Mutating a nanobody against a CBM2 domain-containing protein

The target was a CBM2 domain-containing protein from Streptosporangiaceae.

Target sequence: MRLTRFRPGRFEAEVTIENTGAAPLNQWYVQWMMPMGITMTRAWHGMKMQSGPVGMIHAPESSPRLAPGKKASARFTATLKKGEDRPRFTDVTCG

Starting nanobody sequence, numbered sequentially like the target: DVQLVESGGGLVQPGGSLRLSCAYSGSILRLRAMDWYRQAPGKERELVAGIAILPGSTADSTNYADSVKGRFTISRDSAKNTVYLQMNSLKPEDTAVYYCNAIAFSGGKFGEYWGQGTQVTVSS

All structures and effects on binding described here were computed by a predictive model, and none was measured.

The first trial, Lys109Arg in the binder's CDR3, had no appreciable predicted effect. The model could not place the starting design on the target with confidence, and exchanging one long, positively charged side chain for another left the placement uncertain. The starting design remained the running best.

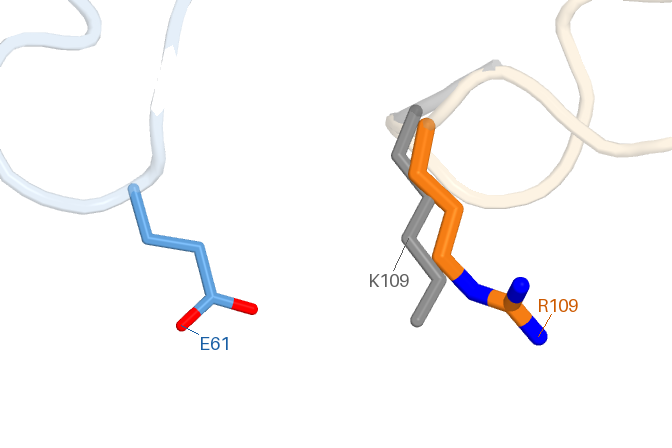
Lys109Arg with target Glu61, showing the old side chain in gray, the new one in orange and target residues in blue. Dashes in these pictures mark polar contacts in a single prediction; some don't hold up in repeat predictions, and the text doesn't count them.

Gly111Ser, also in CDR3, was computed to be neutral. Serine adds a hydroxyl and restricts the backbone more than glycine does, but neither version had a dependable binding geometry, and the mutation was not kept.

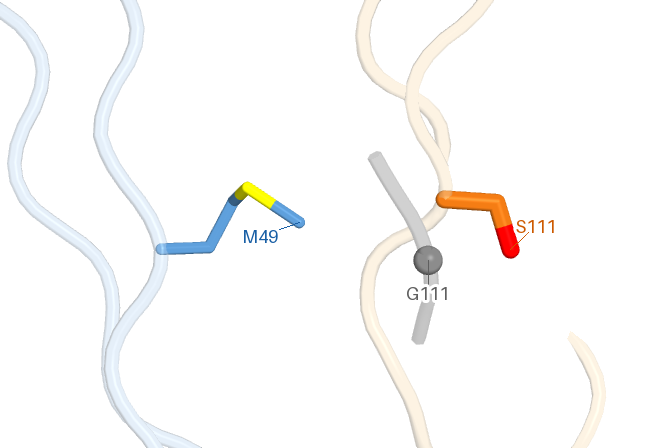
Gly111Ser in the binder, with target Met49.

With Arg32Thr in CDR1, the binder was about as likely to bind as before, by the model. Replacing a long, charged side chain with a short, polar one still gave no settled arrangement against the target, so arginine stayed.

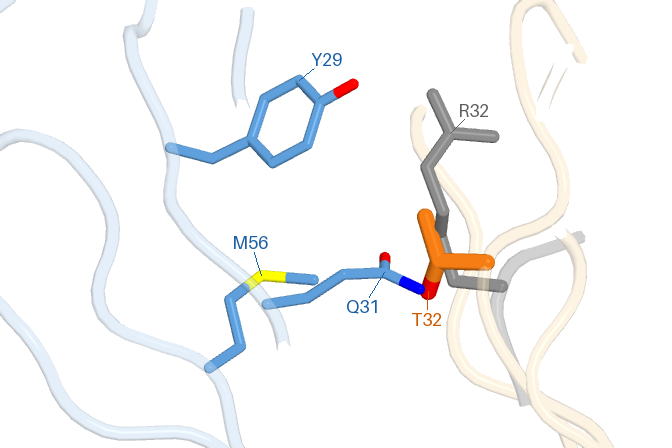
Arg32Thr with target Tyr29, Gln31 and Met56.

Ile53Val in CDR2 was expected neither to help nor to hurt. The valine variant did show a backbone hydrogen bond to target Gln31, where no contact could be assigned before. Such a bond does not require a particular side chain, and it came with no overall gain. Isoleucine was retained.

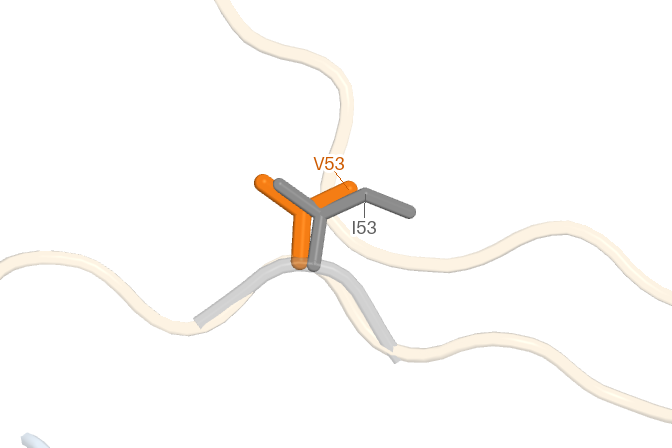
Ile53Val, with no target residue near enough to be drawn.

The next trial paired Arg32Asn with Ala33Asn in CDR1, and its predicted effect was negligible. Both amides could in principle donate and accept hydrogen bonds, but the complex remained too uncertain to identify partners for them. The pair was discarded.

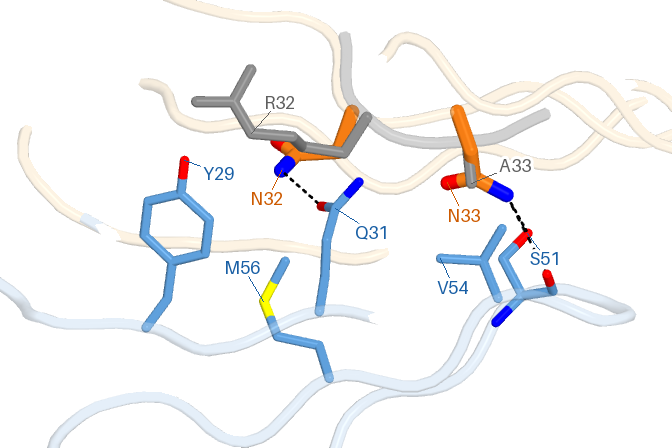
Arg32Asn and Ala33Asn with target Tyr29, Gln31, Ser51, Val54 and Met56.

Asp35Asn in CDR1, together with Gly50Met in CDR2, was computed to be unfavorable. One mutation removed a negative charge and the other added bulk where there had been no side chain. With no reliable geometry before or after, contacts could not explain the loss, and the starting design stood.

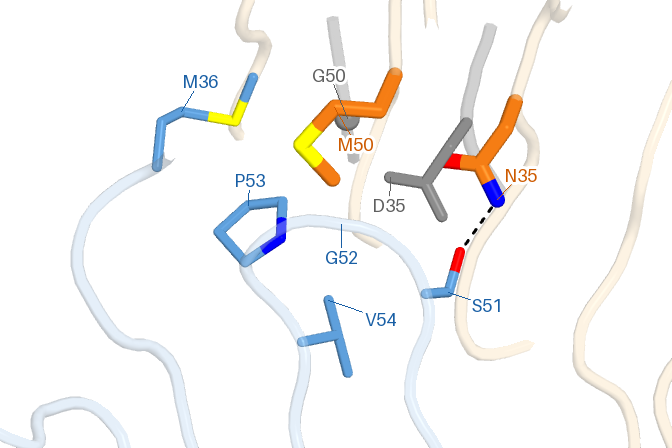
Asp35Asn and Gly50Met with target Met36, Ser51, Gly52, Pro53 and Val54.

Ile103Val in CDR3 left the predicted stability of the complex about the same. Shortening this hydrophobic side chain by a carbon did not resolve where the binder sat, and the change was dropped.

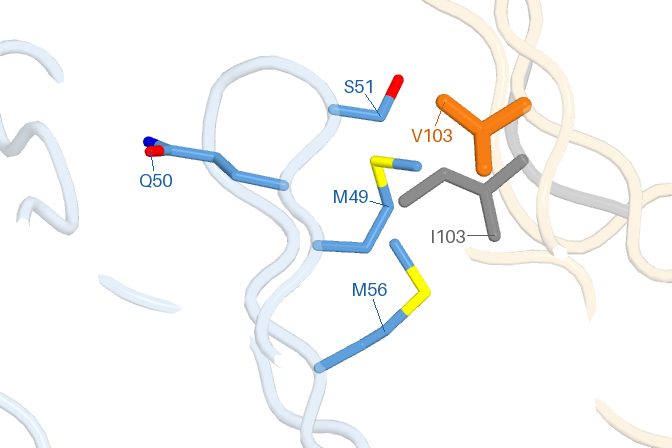
Ile103Val with target Met49, Gln50, Ser51 and Met56.

Ile103Leu likewise made little difference to the prediction. Leucine keeps the size of isoleucine but branches farther from the backbone. Because the binder was still not reliably positioned, neither substitution said much about the shape preferred here, and isoleucine stayed.

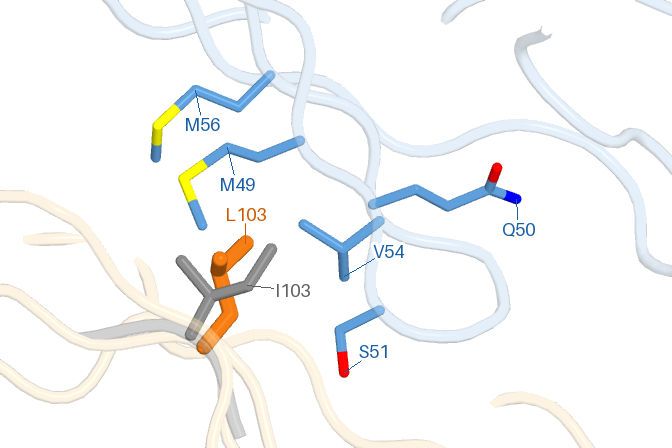
Ile103Leu with target Met49, Gln50, Ser51, Val54 and Met56.

Arg32Asn in CDR1, combined with Pro55His in CDR2, was predicted to stabilize the complex. A defined interface now appeared: binder Asn32 hydrogen-bonded to target Gln31, through both backbone and side chain, and rested against target Met56, while binder His55 only grazed target Tyr29. An amide is a natural partner for glutamine, but Asn32 had brought no gain alongside Asn33. That neighbor may have masked its benefit, or removing the proline may have freed CDR2 to adjust. Both mutations entered the running best.

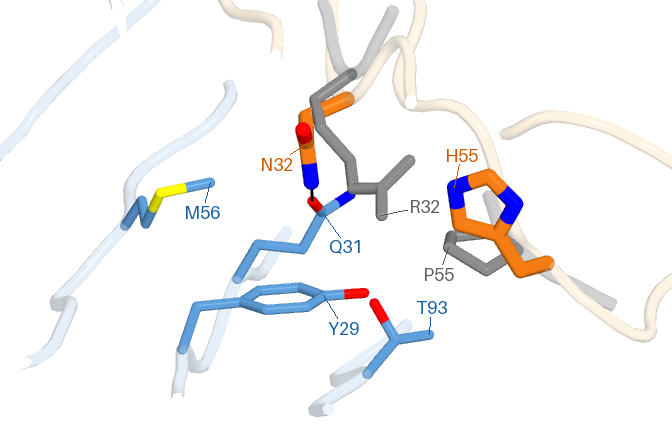
Arg32Asn and Pro55His with target Tyr29, Gln31, Met56 and Thr93.

For Leu29Ile in CDR1, the predicted effect was essentially nil. Neither isomer made lasting contact with the target, consistent with a position outside the interface, and leucine was kept.

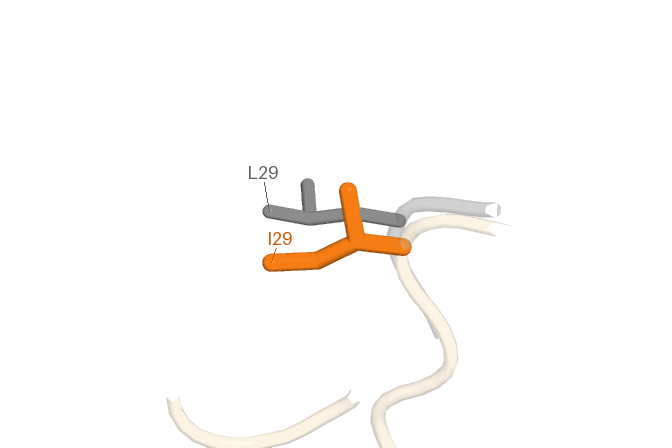
Leu29Ile, with no target residue within drawing distance.

Arg30Leu and Asn32Ile, both in CDR1, made the design less likely to bind, by the model. Binder Arg30 had lain against target Tyr29, and binder Asn32 had engaged target Gln31 and Met56; with the two hydrophobic replacements, the placement became uncertain again. The isoleucine side chain cannot form hydrogen bonds, which may explain the loss, although the mutations were not tested separately. Both were rejected.

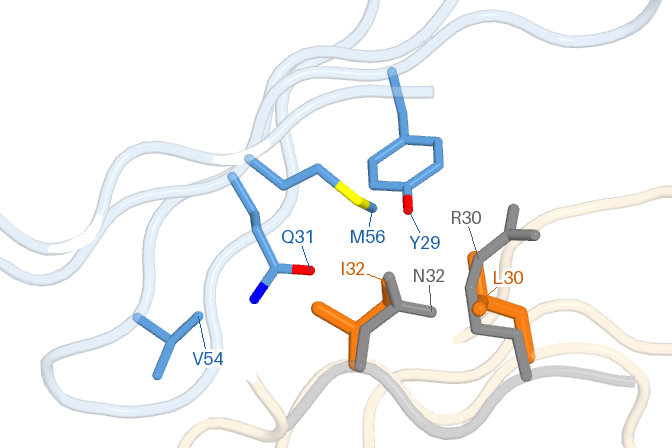
Arg30Leu and Asn32Ile with target Tyr29, Gln31, Val54 and Met56.

Ile28Ser in CDR1 was computed to be favorable. Neither residue touched the target consistently, but contacts shifted elsewhere. Binder Asp35 now packed against target Gly52, binder Asn101 formed a backbone hydrogen bond to target Ser51, and binder Glu112 met target Met49, while binder Arg30 left target Tyr29. The smaller, polar residue may have let the loop settle differently, an indirect effect that apparently outweighed the lost Arg30 contact. This design became the running best.

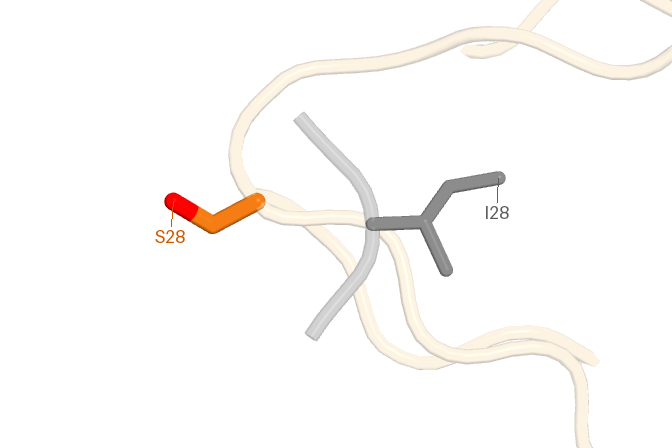
Ile28Ser, with no target residue close enough to appear.

The predicted effect of Met34Ala in CDR1 was strongly positive. Methionine and alanine each made only glancing contact with target Ser51. However, the adjacent binder Asp35 gained a backbone hydrogen bond to that serine, while binder Asn101 lost its hydrogen bonds to it. The side chain at this position usually points into a nanobody's core, so trimming it may have allowed the backbone around Asp35 to fit the target better. Ala34 was carried forward.

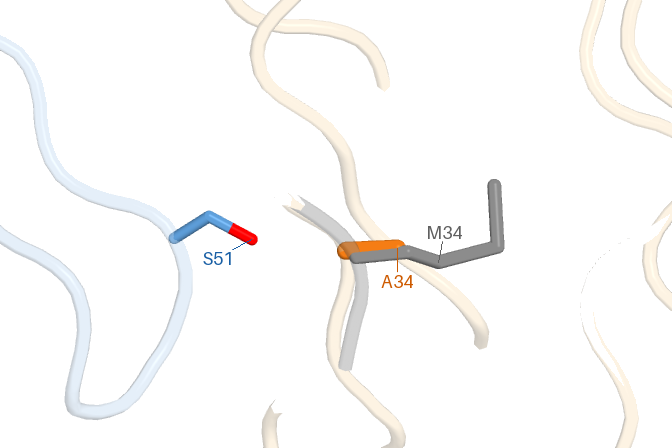
Met34Ala with target Ser51.

Asp35Asn in CDR1 and Ile53Tyr in CDR2 were together predicted to destabilize the complex severely. Binder Asp35 had packed against and hydrogen-bonded to target Ser51 and Gly52; asparagine still bonded to Ser51 but lost Gly52. Binder Tyr53 only brushed target Gln31, without the backbone hydrogen bond that Ile53 had made. Packing was also lost between binder Asn63 and target Met33, binder Phe110 and target Gln27, and binder Glu112 and target Met49. New hydrogen bonds from binder Tyr37 to target Gly52 and from binder Asn101 to target Ser51 did not compensate.

A carboxylate accepts hydrogen bonds more strongly than an amide and may better suit this serine and glycine. Both trials containing Asp35Asn fared worse, but each also introduced a bulky residue, so the cause remained unassigned. The running best was unchanged.

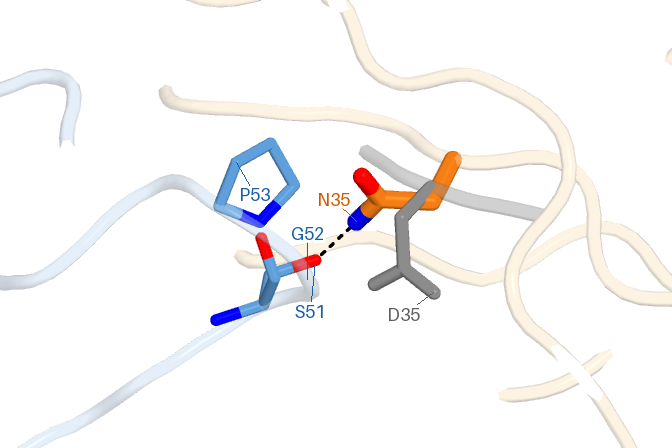
Asp35Asn with target Ser51, Gly52 and Pro53.

His55Glu and Ser57Gly in CDR2, with Asn101Ser in CDR3, were expected to help. Binder Glu55 only skimmed target Tyr29, as histidine had, and position 57 had no persistent contact in either form. Binder Asn101 had lightly touched target Gln50, Ser51 and Gly52, whereas serine touched only Ser51. Meanwhile, binder Ala34 gained a backbone hydrogen bond to target Ser51. The smaller residue at 101 may have made room for this, though no single mutation could be credited. All three joined the running best.

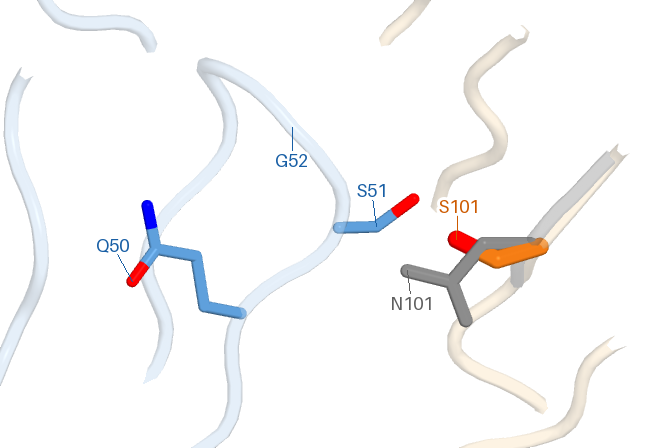
Asn101Ser with target Gln50, Ser51 and Gly52.

Phe110Ala and Gly111Ser in CDR3 left the design far less likely to bind, by the model. The ring of binder Phe110 had spanned target Gln27, Tyr29, Met49, Met56 and His58, of which alanine reached only Met49 and His58. Binder Phe105 shifted from target Gln27 to Tyr29, and position 111 stayed in marginal contact with target Met49. Losing a ring that covered aromatic and methionine side chains was the likeliest cause. Gly111Ser had been neutral earlier, but before there was a defined interface, so it could not be excluded. Neither mutation was kept.

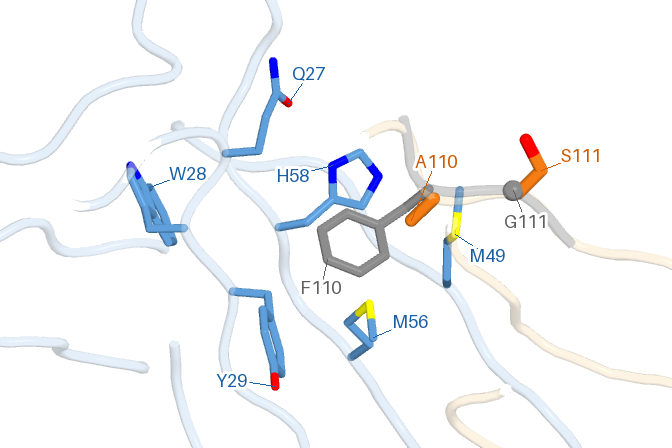
Phe110Ala and Gly111Ser with target Gln27, Trp28, Tyr29, Met49, Met56 and His58.

The best design overall carried Ile28Ser, Arg32Asn, Met34Ala, Pro55Glu (by way of histidine), Ser57Gly and Asn101Ser. It had a confidently modelled interface and was predicted to be far more likely to bind than the starting design.

Final nanobody sequence: DVQLVESGGGLVQPGGSLRLSCAYSGSSLRLNAADWYRQAPGKERELVAGIAILEGGTADSTNYADSVKGRFTISRDSAKNTVYLQMNSLKPEDTAVYYCSAIAFSGGKFGEYWGQGTQVTVSS

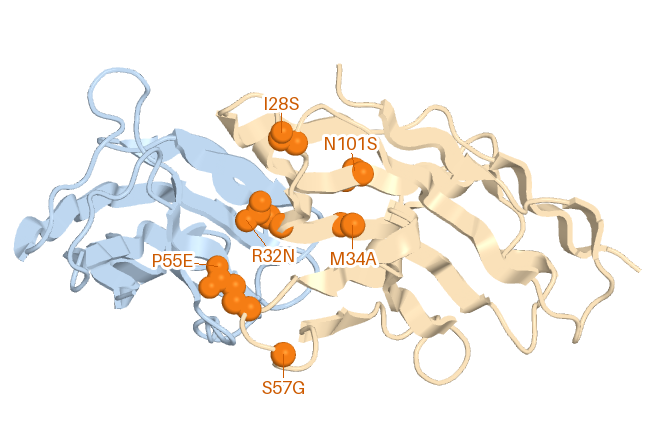
The final complex, with the target in pale blue, the binder in pale orange and side chains differing from the start as orange spheres.

For this target, the predictions favored hydrophobic cover of an exposed sheet, bordered by hydrogen bonds. Cover came from a large aromatic at binder position 110, over target Tyr29, Met49, Met56 and His58, and from binder Ile103 against target Met49, Ser51 and Met56. Binder Phe105 met target Gln27, and the small binder residues Ala33 and Ala52 lay against target Val54. Target Gln31 paired with an amide at binder position 32 and formed a backbone hydrogen bond with binder Ile53. Target Ser51 and Gly52 were held by binder Asp35, with a further backbone bond between binder Ala34 and target Ser51, while binder Glu112 bonded to the backbone of target Gln50.

The framework also contributed, although these positions were never varied: binder Leu47 and Asn63 packed against target Met36 and Pro53, and binder Ser61 hydrogen-bonded to target Asp91. Beyond the main side-chain contacts, the predictions favored small residues at binder positions 28 and 34, and possibly 101. They disfavored designs that removed the ring at 110, replaced Asp35 with asparagine, put tyrosine at 53 or methionine at 50, or made 30 and 32 hydrophobic, with the reservation that each of these changes was tested only alongside another.